How can a protein grip a helix on which greasy leucines sit beside negatively charged glutamates and small, polar serines? Covering the leucines takes water away from their neighbours too, and those neighbours then need new partners. This is the problem posed to a nanobody by a site on the single-stranded DNA-binding protein of an Elusimicrobiota bacterium.

Target sequence: MVVQSYDENKVVLSGRLVQDPVLKYTLSKTPVLRFTLAVNTFYKDKKETLYIPVVAYSELALEVSSLIKKGTRIRVEGRLVNRKIKFSNEEEHKLVEVVANKIEVFAK

Starting nanobody: QVQLVESGGGSVQAGGSLRLSCAASGSTYSIGYMGWYRQAPGKQRELVAAINIDGYTGYADFVKGRFTISRDNAKNTVYLQMNSLKPEDTAVYYCKAIPPGPIVTVDADAYWGQGTQVTVSS

This is the structural model for those sequences.
Amino acid sequence: MVVQSYDENKVVLSGRLVQDPVLKYTLSKTPVLRFTLAVNTFYKDKKETLYIPVVAYSELALEVSSLIKKGTRIRVEGRLVNRKIKFSNEEEHKLVEVVANKIEVFAK
Amino acid sequence: QVQLVESGGGSVQAGGSLRLSCAASGSTYSIGYMGWYRQAPGKQRELVAAINIDGYTGYADFVKGRFTISRDNAKNTVYLQMNSLKPEDTAVYYCKAIPPGPIVTVDADAYWGQGTQVTVSS
Repeated sequence: MVVQSYDENKVVLSGRLVQDPVLKYTLSKTPVLRFTLAVNTFYKDKKETLYIPVVAYSELALEVSSLIKKGTRIRVEGRLVNRKIKFSNEEEHKLVEVVANKIEVFAK
Repeated sequence: QVQLVESGGGSVQAGGSLRLSCAASGSTYSIGYMGWYRQAPGKQRELVAAINIDGYTGYADFVKGRFTISRDNAKNTVYLQMNSLKPEDTAVYYCKAIPPGPIVTVDADAYWGQGTQVTVSS
């Protein structure tokens, strides 16, 4: 059996938005919805919070843009990617974020 | 219950124009997401254009500026102005709506119209 020619990259998270999402256009006029999730987990009664940026594009961005706000709990399926941010002409920094493929919105 | 009724389909010659309408009934509030999709024989349903309650729009790449989506929130109605029609635009066009609510699973809580046929002759 031939092994896949590339690695796997799938993430499933649930959490709450830390602030209202931001909807804007890319240069090519694609809707982009960005927000940060707070994902709480517990290990032996110790709380650990992951803050992870999430981006949704196009149809998904428009579908959920009117449904989520600060505090909304959602489940996201997607993949992890690096996003390059430039501080200067010579220096680039990478942030890890989730590109969403599916979003489910829960009741408050 | 939200019901979606599409209208405005028909036959036109290539280069012609059509204006589709989709009216949502059974709702007393503005619907957050409304969009147009199409399905040609033997192909999967695909997004054409969509608009949210704030007027942000998204278009499929094949639209290339030929179509314009708009909405009238007071009437819960979305429109698709289709210009410069091509034979490859021939399809059944469907309206989709996702009303606001306290619990929304995007795909499961979407409403779909029955579709309107658009036929573009060479």

Every structure and every effect on binding described here is a computed prediction, not a measurement. Residues are numbered sequentially along each chain, without an antibody numbering scheme.

In the starting model, the binder's Y33, in the first binding loop (CDR1), rests on L62 and E63 of the target helix. The binder's framework residues Y37 and L47 meet target E59. In CDR2, N52 reaches the helix, while Y56 and T57 lie along the target strand from L23 to Y25. In CDR3, K96 pairs with target E63, I98 leans on target E63 and L67, and I103 touches target A107. All mutations are in the binder.

What happens if G32→H, G58→V and V104→D are made together?

Prediction: Computed binding goes down sharply. Originally, G32 grazes target S66, G58 grazes target P31 and L62, and V104 grazes target V105. The mutant cannot be placed reliably, so its contacts cannot tell us which change is responsible.

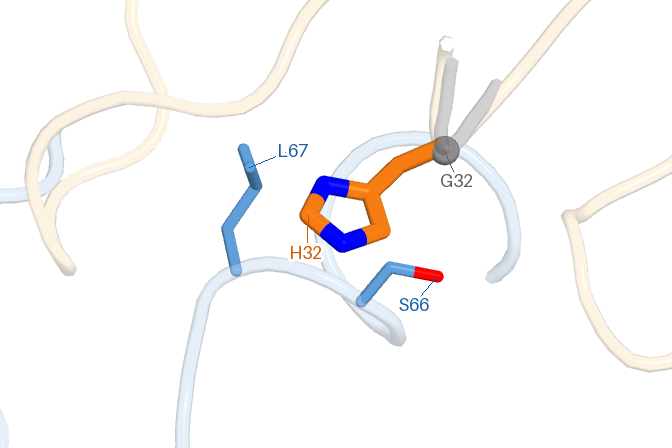
G32→H, overlaid on the earlier pose near target S66 and L67, with the old side chain gray, the new one orange and target residues blue. Here and below, any dashes link polar atoms that lie close in one sampled model; only those that persist from model to model count as bonds in the text.

How does the starting design respond to N52→W alone?

Prediction: It is far less likely to bind, by the model. The binder's N52 lies against target L62 and hydrogen-bonds to target S65. With tryptophan no dependable arrangement emerges, perhaps because the large ring cannot reproduce that compact polar contact.

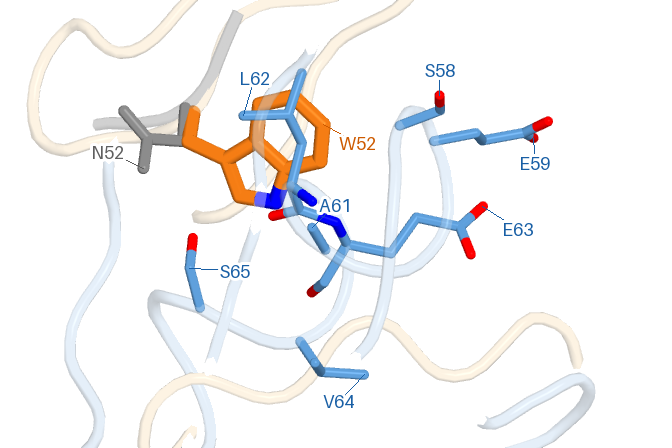
N52→W, overlaid on the earlier pose beside target L62, E63 and S65.

What about combining G32→T, Y33→R and G58→F?

Prediction: The mutant scores far below the start, and its position on the target is uncertain. It trades the ring covering target L62 and E63 for a flexible, charged chain and enlarges two glycines. Any of these changes could be costly.

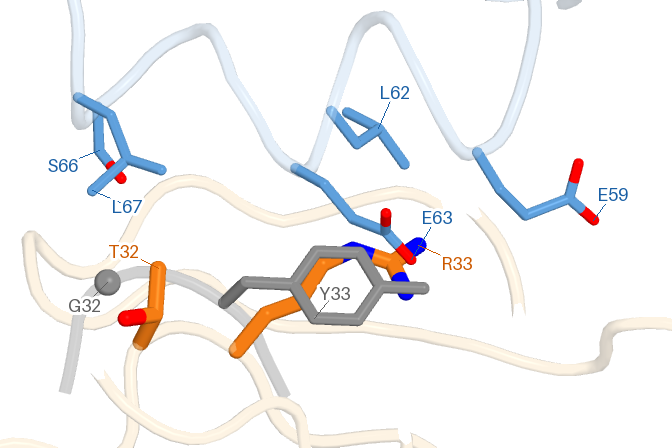
Y33→R and G32→T, with target E59, L62, E63, S66 and L67.

Suppose CDR2 receives N52→Y, Y56→F and T57→D?

Prediction: The modelled interaction gets much weaker. The original residues all make hydrogen bonds: N52 to target S65, Y56 to the backbone of target L23, and T57 to target Y25. Disturbing this network may explain why the mutant finds no settled position.

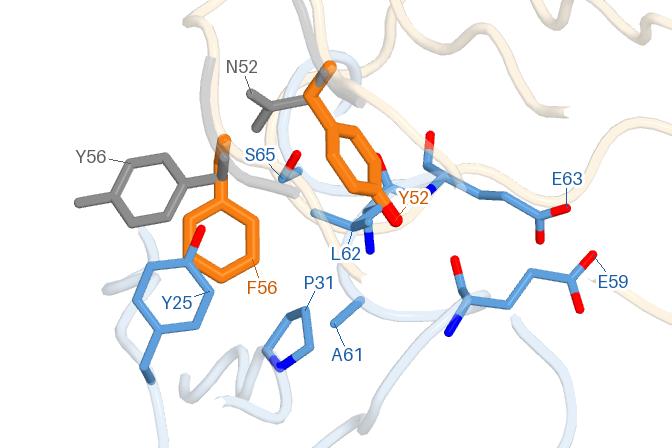
Y56→F and N52→Y, overlaid on the earlier pose near target Y25, P31, L62 and S65.

What follows from Y33→I, G58→S and I98→M?

Prediction: The set is predicted to be very harmful. The binder's Y33 and I98 cover target L62, E63 and L67. Their replacements are hydrophobic, yet no trustworthy complex results, so shape may matter here, although the new serine could also be at fault.

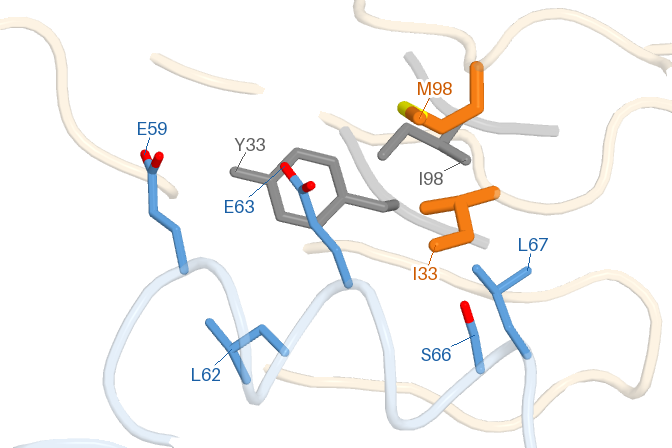
Y33→I and I98→M, with target L62, E63 and L67.

How does isoleucine compare with asparagine, in N52→I?

Prediction: Computed binding falls steeply, leaving no clear placement. Isoleucine is much nearer to asparagine in size than tryptophan is, but its side chain cannot hydrogen-bond to target S65. Together, the two single mutants suggest that this spot needs something both small and polar.

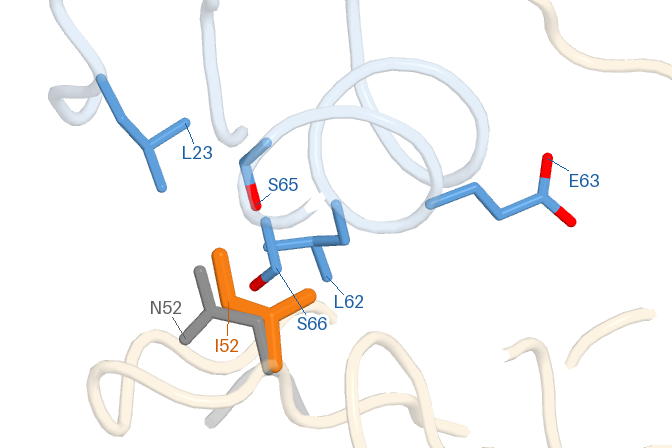
N52→I, overlaid on the earlier pose near target L23, L62 and S65.

What if Y56→S accompanies P102→V and V104→M?

Prediction: This mutant scores far below the start and has no reliable pose. Serine removes the ring lying along target L23, K24 and Y25. The binder's P102 has no lasting contact and V104 only a faint one, but replacing a proline can loosen a loop, so the cause stays open.

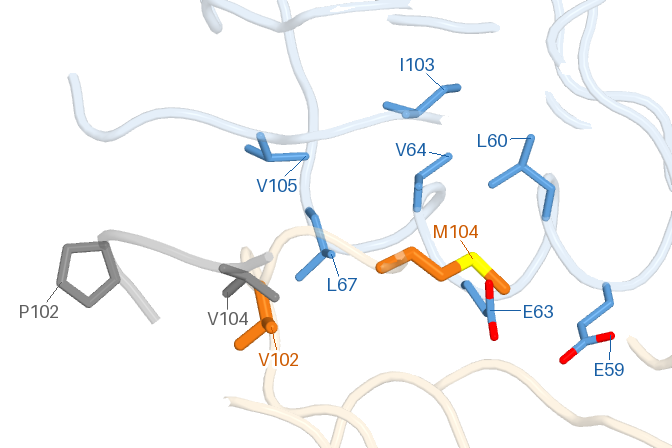
V104→M and P102→V, overlaid on the earlier pose near target E63, L67 and V105.

Where do Y33→F, P100→R and D107→N take the design?

Prediction: The modelled interaction gets much stronger, and this becomes the best design so far, with all three mutations carried forward. F33 keeps the ring on target L62 and E63 and also meets target E59. R100 rests against target S66, whereas proline only brushed target L67. N107 touches target E104, where aspartate had no steady partner. Adding a positive charge and removing a negative one plausibly suits this acidic surface, but no single mutation can be given the credit.

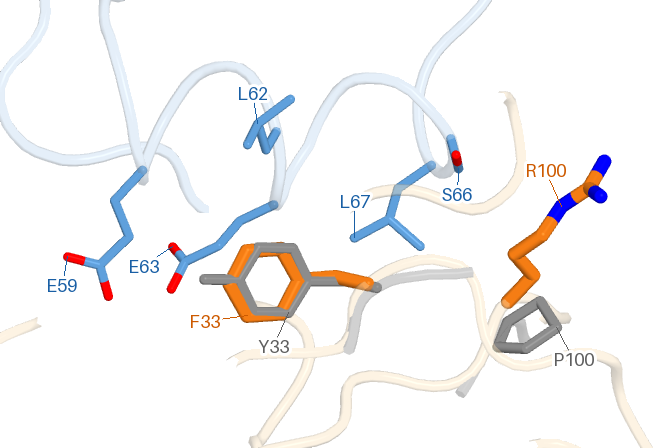
Y33→F and P100→R, with target E59, L62, E63, S66 and L67.

On this new background, what does G32→K do?

Prediction: It makes the nanobody far less likely to bind, by the model. Glycine sits just within reach of target S66, and with lysine the complex is no longer well defined. The long chain may crowd the helix or alter CDR1; extra positive charge evidently does not help everywhere.

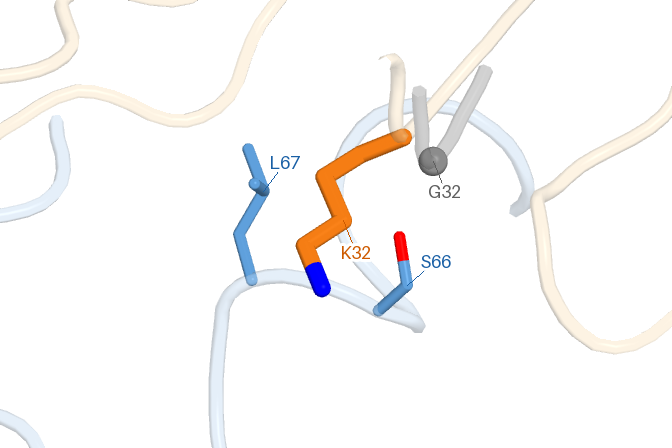
G32→K, with target S66 and L67.

What does G58→V do on its own?

Prediction: Computed binding goes up, and V58 joins the best design so far. Glycine hardly reached target P31 and L62, whereas valine nestles against both and against target S58, probably filling a small, largely nonpolar gap. The same mutation was part of the first mutant, a reminder that a poor combination does not condemn each of its members.

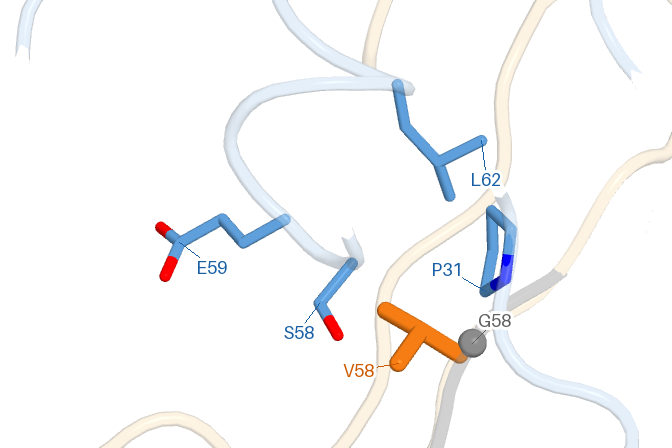
G58→V, with target P31, S58, E59 and L62.

How do the aliphatic substitutions G32→L, F33→I and Y56→L fare?

Prediction: They score far below the best design so far. The binder gives up the flat rings that lie on the target's helix and strand, and gains bulk near target S66. With no credible pose to inspect, these effects cannot be separated.

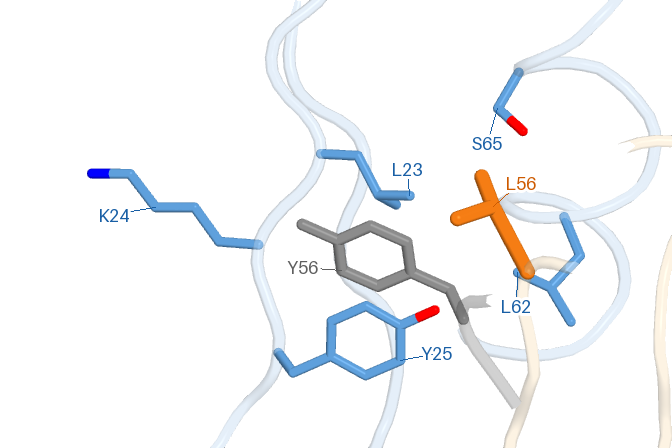
Y56→L, with target L23, K24, Y25, L62 and S65.

What comes of F33→L, T57→S and R100→K?

Prediction: The modelled interaction weakens greatly. L33 still touches target L62 and E63 but misses E59. S57 keeps only the backbone hydrogen bond to target Y25. K100 shifts to target L67, giving up arginine's packing on target S66 and the hydrogen bond it now makes to that residue's backbone. Elsewhere, the binder's Y56 loses its bond to target L23 and its contact with K24, and binder K96 loses its salt bridge to target E63. Chemically conservative swaps can apparently unsettle a whole interface.

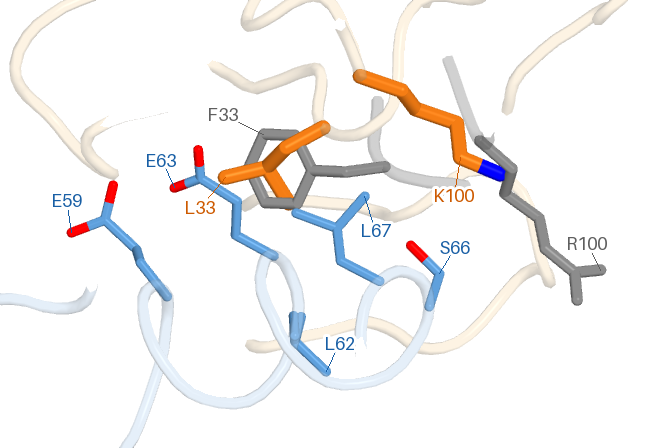
F33→L and R100→K, with target E59, L62, E63, S66 and L67.

What is the effect of G32→H by itself?

Prediction: Computed binding goes down. Histidine makes more contact than glycine did, pressing on target S65 and S66 and hydrogen-bonding to both and to the backbone of target L62. However, the binder's R100 no longer packs against target S66. The two side chains may compete for space, or the loop may need glycine's flexibility. New hydrogen bonds do not guarantee a net gain.

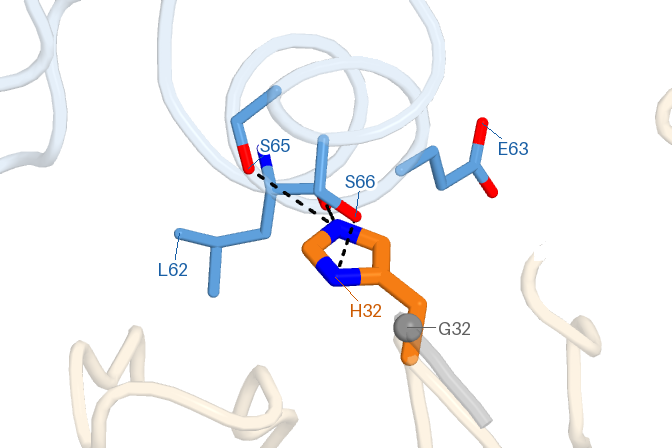
G32→H, with target L62, E63, S65 and S66.

And if G32→Y is combined with I53→H and Y56→I?

Prediction: The mutant is much less likely to bind, by the model, and has no convincing placement. The binder's G32 and I53 both skim target S66, so rings there might crowd the helix, while isoleucine at 56 cannot keep the tyrosine's hydrogen bond. Their shares of the loss are unknown.

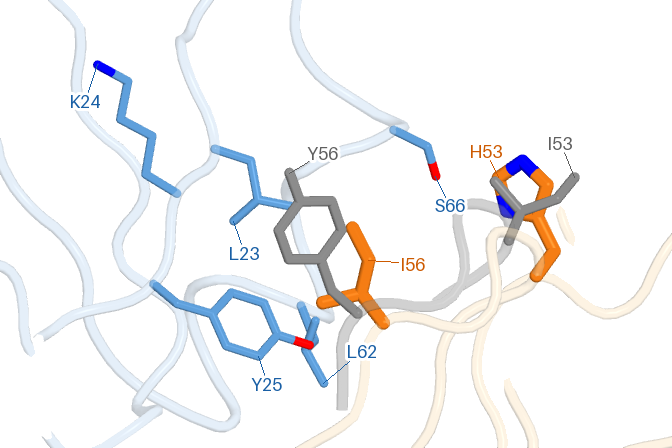
Y56→I and I53→H, with target L23, K24, Y25, L62 and S66.

What does K96→V do at the base of CDR3?

Prediction: It is predicted to be harmful. In the best design so far, lysine forms salt bridges with target E59 and E63, whereas valine has no lasting contact. The binder's Y37 also lets go of target E59, and a new contact between binder V58 and that glutamate does not make up for it. The lysine seems to organize this acidic patch.

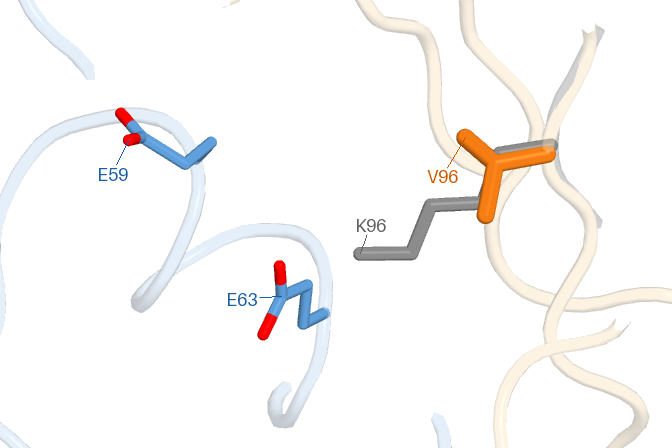
K96→V, with target E59 and E63.

How does V104→D behave alone?

Prediction: Computed binding is essentially unchanged, and the mutation is not kept. Valine only brushes target L67 and V105, and aspartate only brushes target A107. This position probably lies at the rim, where a charge can stay in water.

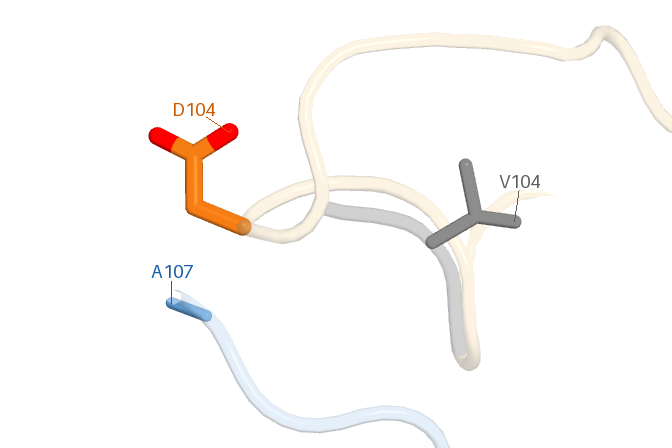
V104→D near target A107, with the earlier binder overlaid on the new pose.

What happens when Y56→I is the only change?

Prediction: The modelled interaction gets weaker. Isoleucine still touches target L23 and Y25 and also reaches target P31 and L62, but it loses target K24 and the hydrogen bond to the L23 backbone. Greasy contact alone seems a poor substitute for a ring tipped with a hydroxyl.

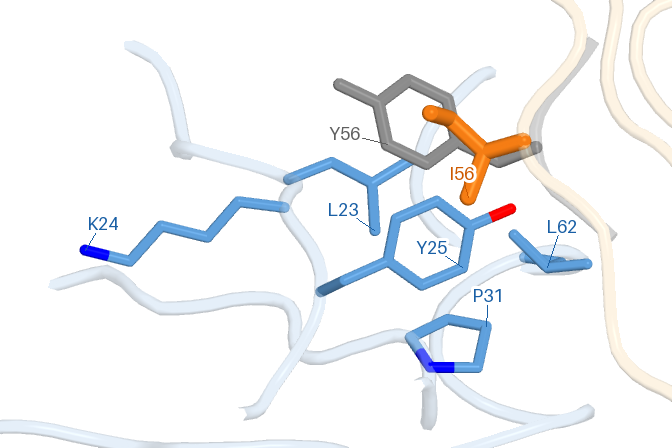
Y56→I, with target L23, K24, Y25, P31 and L62.

What results from F33→Y, V58→D and R100→G?

Prediction: Computed binding drops a long way. Y33 loses touch with target E59, and G100 leaves target S66 for a faint contact with L67. D58 stays against target P31 and S58 and hydrogen-bonds to the backbone of target E59, but loses target L62. The reduced packing and the more negative charge near the glutamates could both contribute.

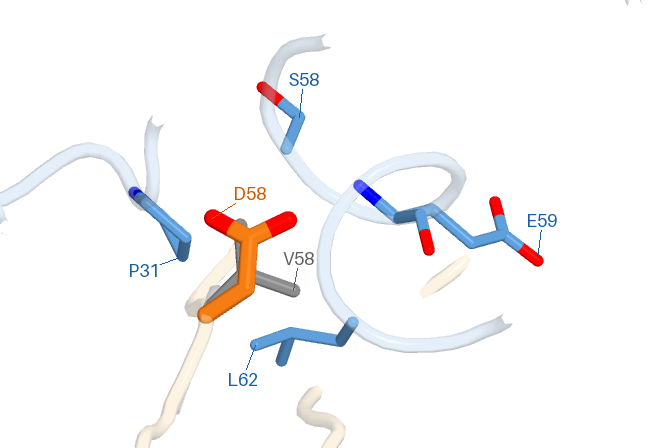
V58→D, with target P31, S58, E59 and L62.

How do Y56→I, V58→I and I98→R work out together?

Prediction: They score far below the best design so far. I56 touches target L23 and L62 without the tyrosine's hydrogen bond, while I58 keeps valine's partners. R98 gains a salt bridge to target E63 but leaves target L67. Elsewhere, binder L47 comes off target E59, binder T57 loses a hydrogen bond to target Y25, and binder R100 stops packing on target S66. The new charge pair apparently cannot offset these scattered losses.

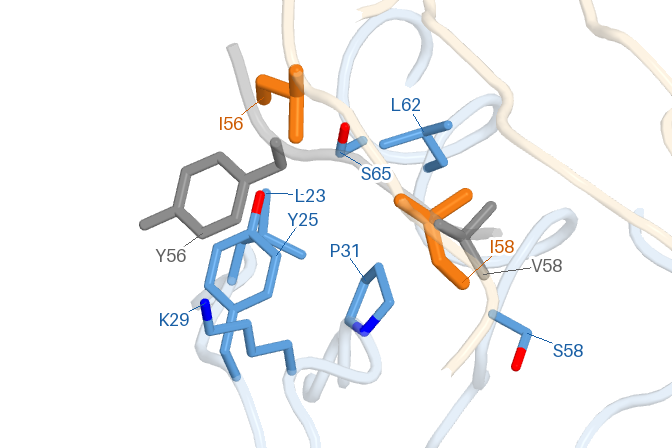
V58→I and Y56→I, with target L23, Y25, P31, S58 and L62.

The best design overall carries Y33→F, G58→V, P100→R and D107→N. It is far more likely to bind than the start, by the model, and its interface is predicted with confidence.

Final sequence: QVQLVESGGGSVQAGGSLRLSCAASGSTYSIGFMGWYRQAPGKQRELVAAINIDGYTVYADFVKGRFTISRDNAKNTVYLQMNSLKPEDTAVYYCKAIPRGPIVTVNADAYWGQGTQVTVSS

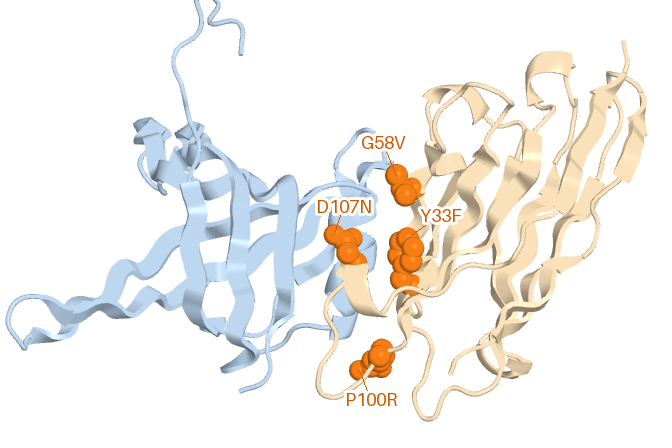
The whole final complex, with the target pale blue, the binder pale orange and the side chains that differ from the start as orange spheres.

So what does this target want from a binder? Along its helix, the predictions favor an aromatic ring at binder position 33, over target E59, L62 and E63, and a small hydrophobic side chain at 58, beside target P31 and L62. They favor polar partners close by: the binder's N52 for target S65, and its K96, supported by Y37, for the glutamates. Along the target strand, they favor the binder's Y56, with both its ring and its hydrogen bond. The best design also sets T57 against target Y25, I98 against target E63 and L67, and R100 against target S66, although these positions, like 33 and 107, were changed only in combinations.

The predictions argue against replacing the binder's G32, putting bulky or greasy residues at 52, trading the rings at 33 and 56 for aliphatic chains, or removing the charge at 96. Binder position 104, by contrast, accepts either valine or aspartate. Overall, they favor covering the target's leucines snugly while giving the neighbouring glutamates and serines suitable partners.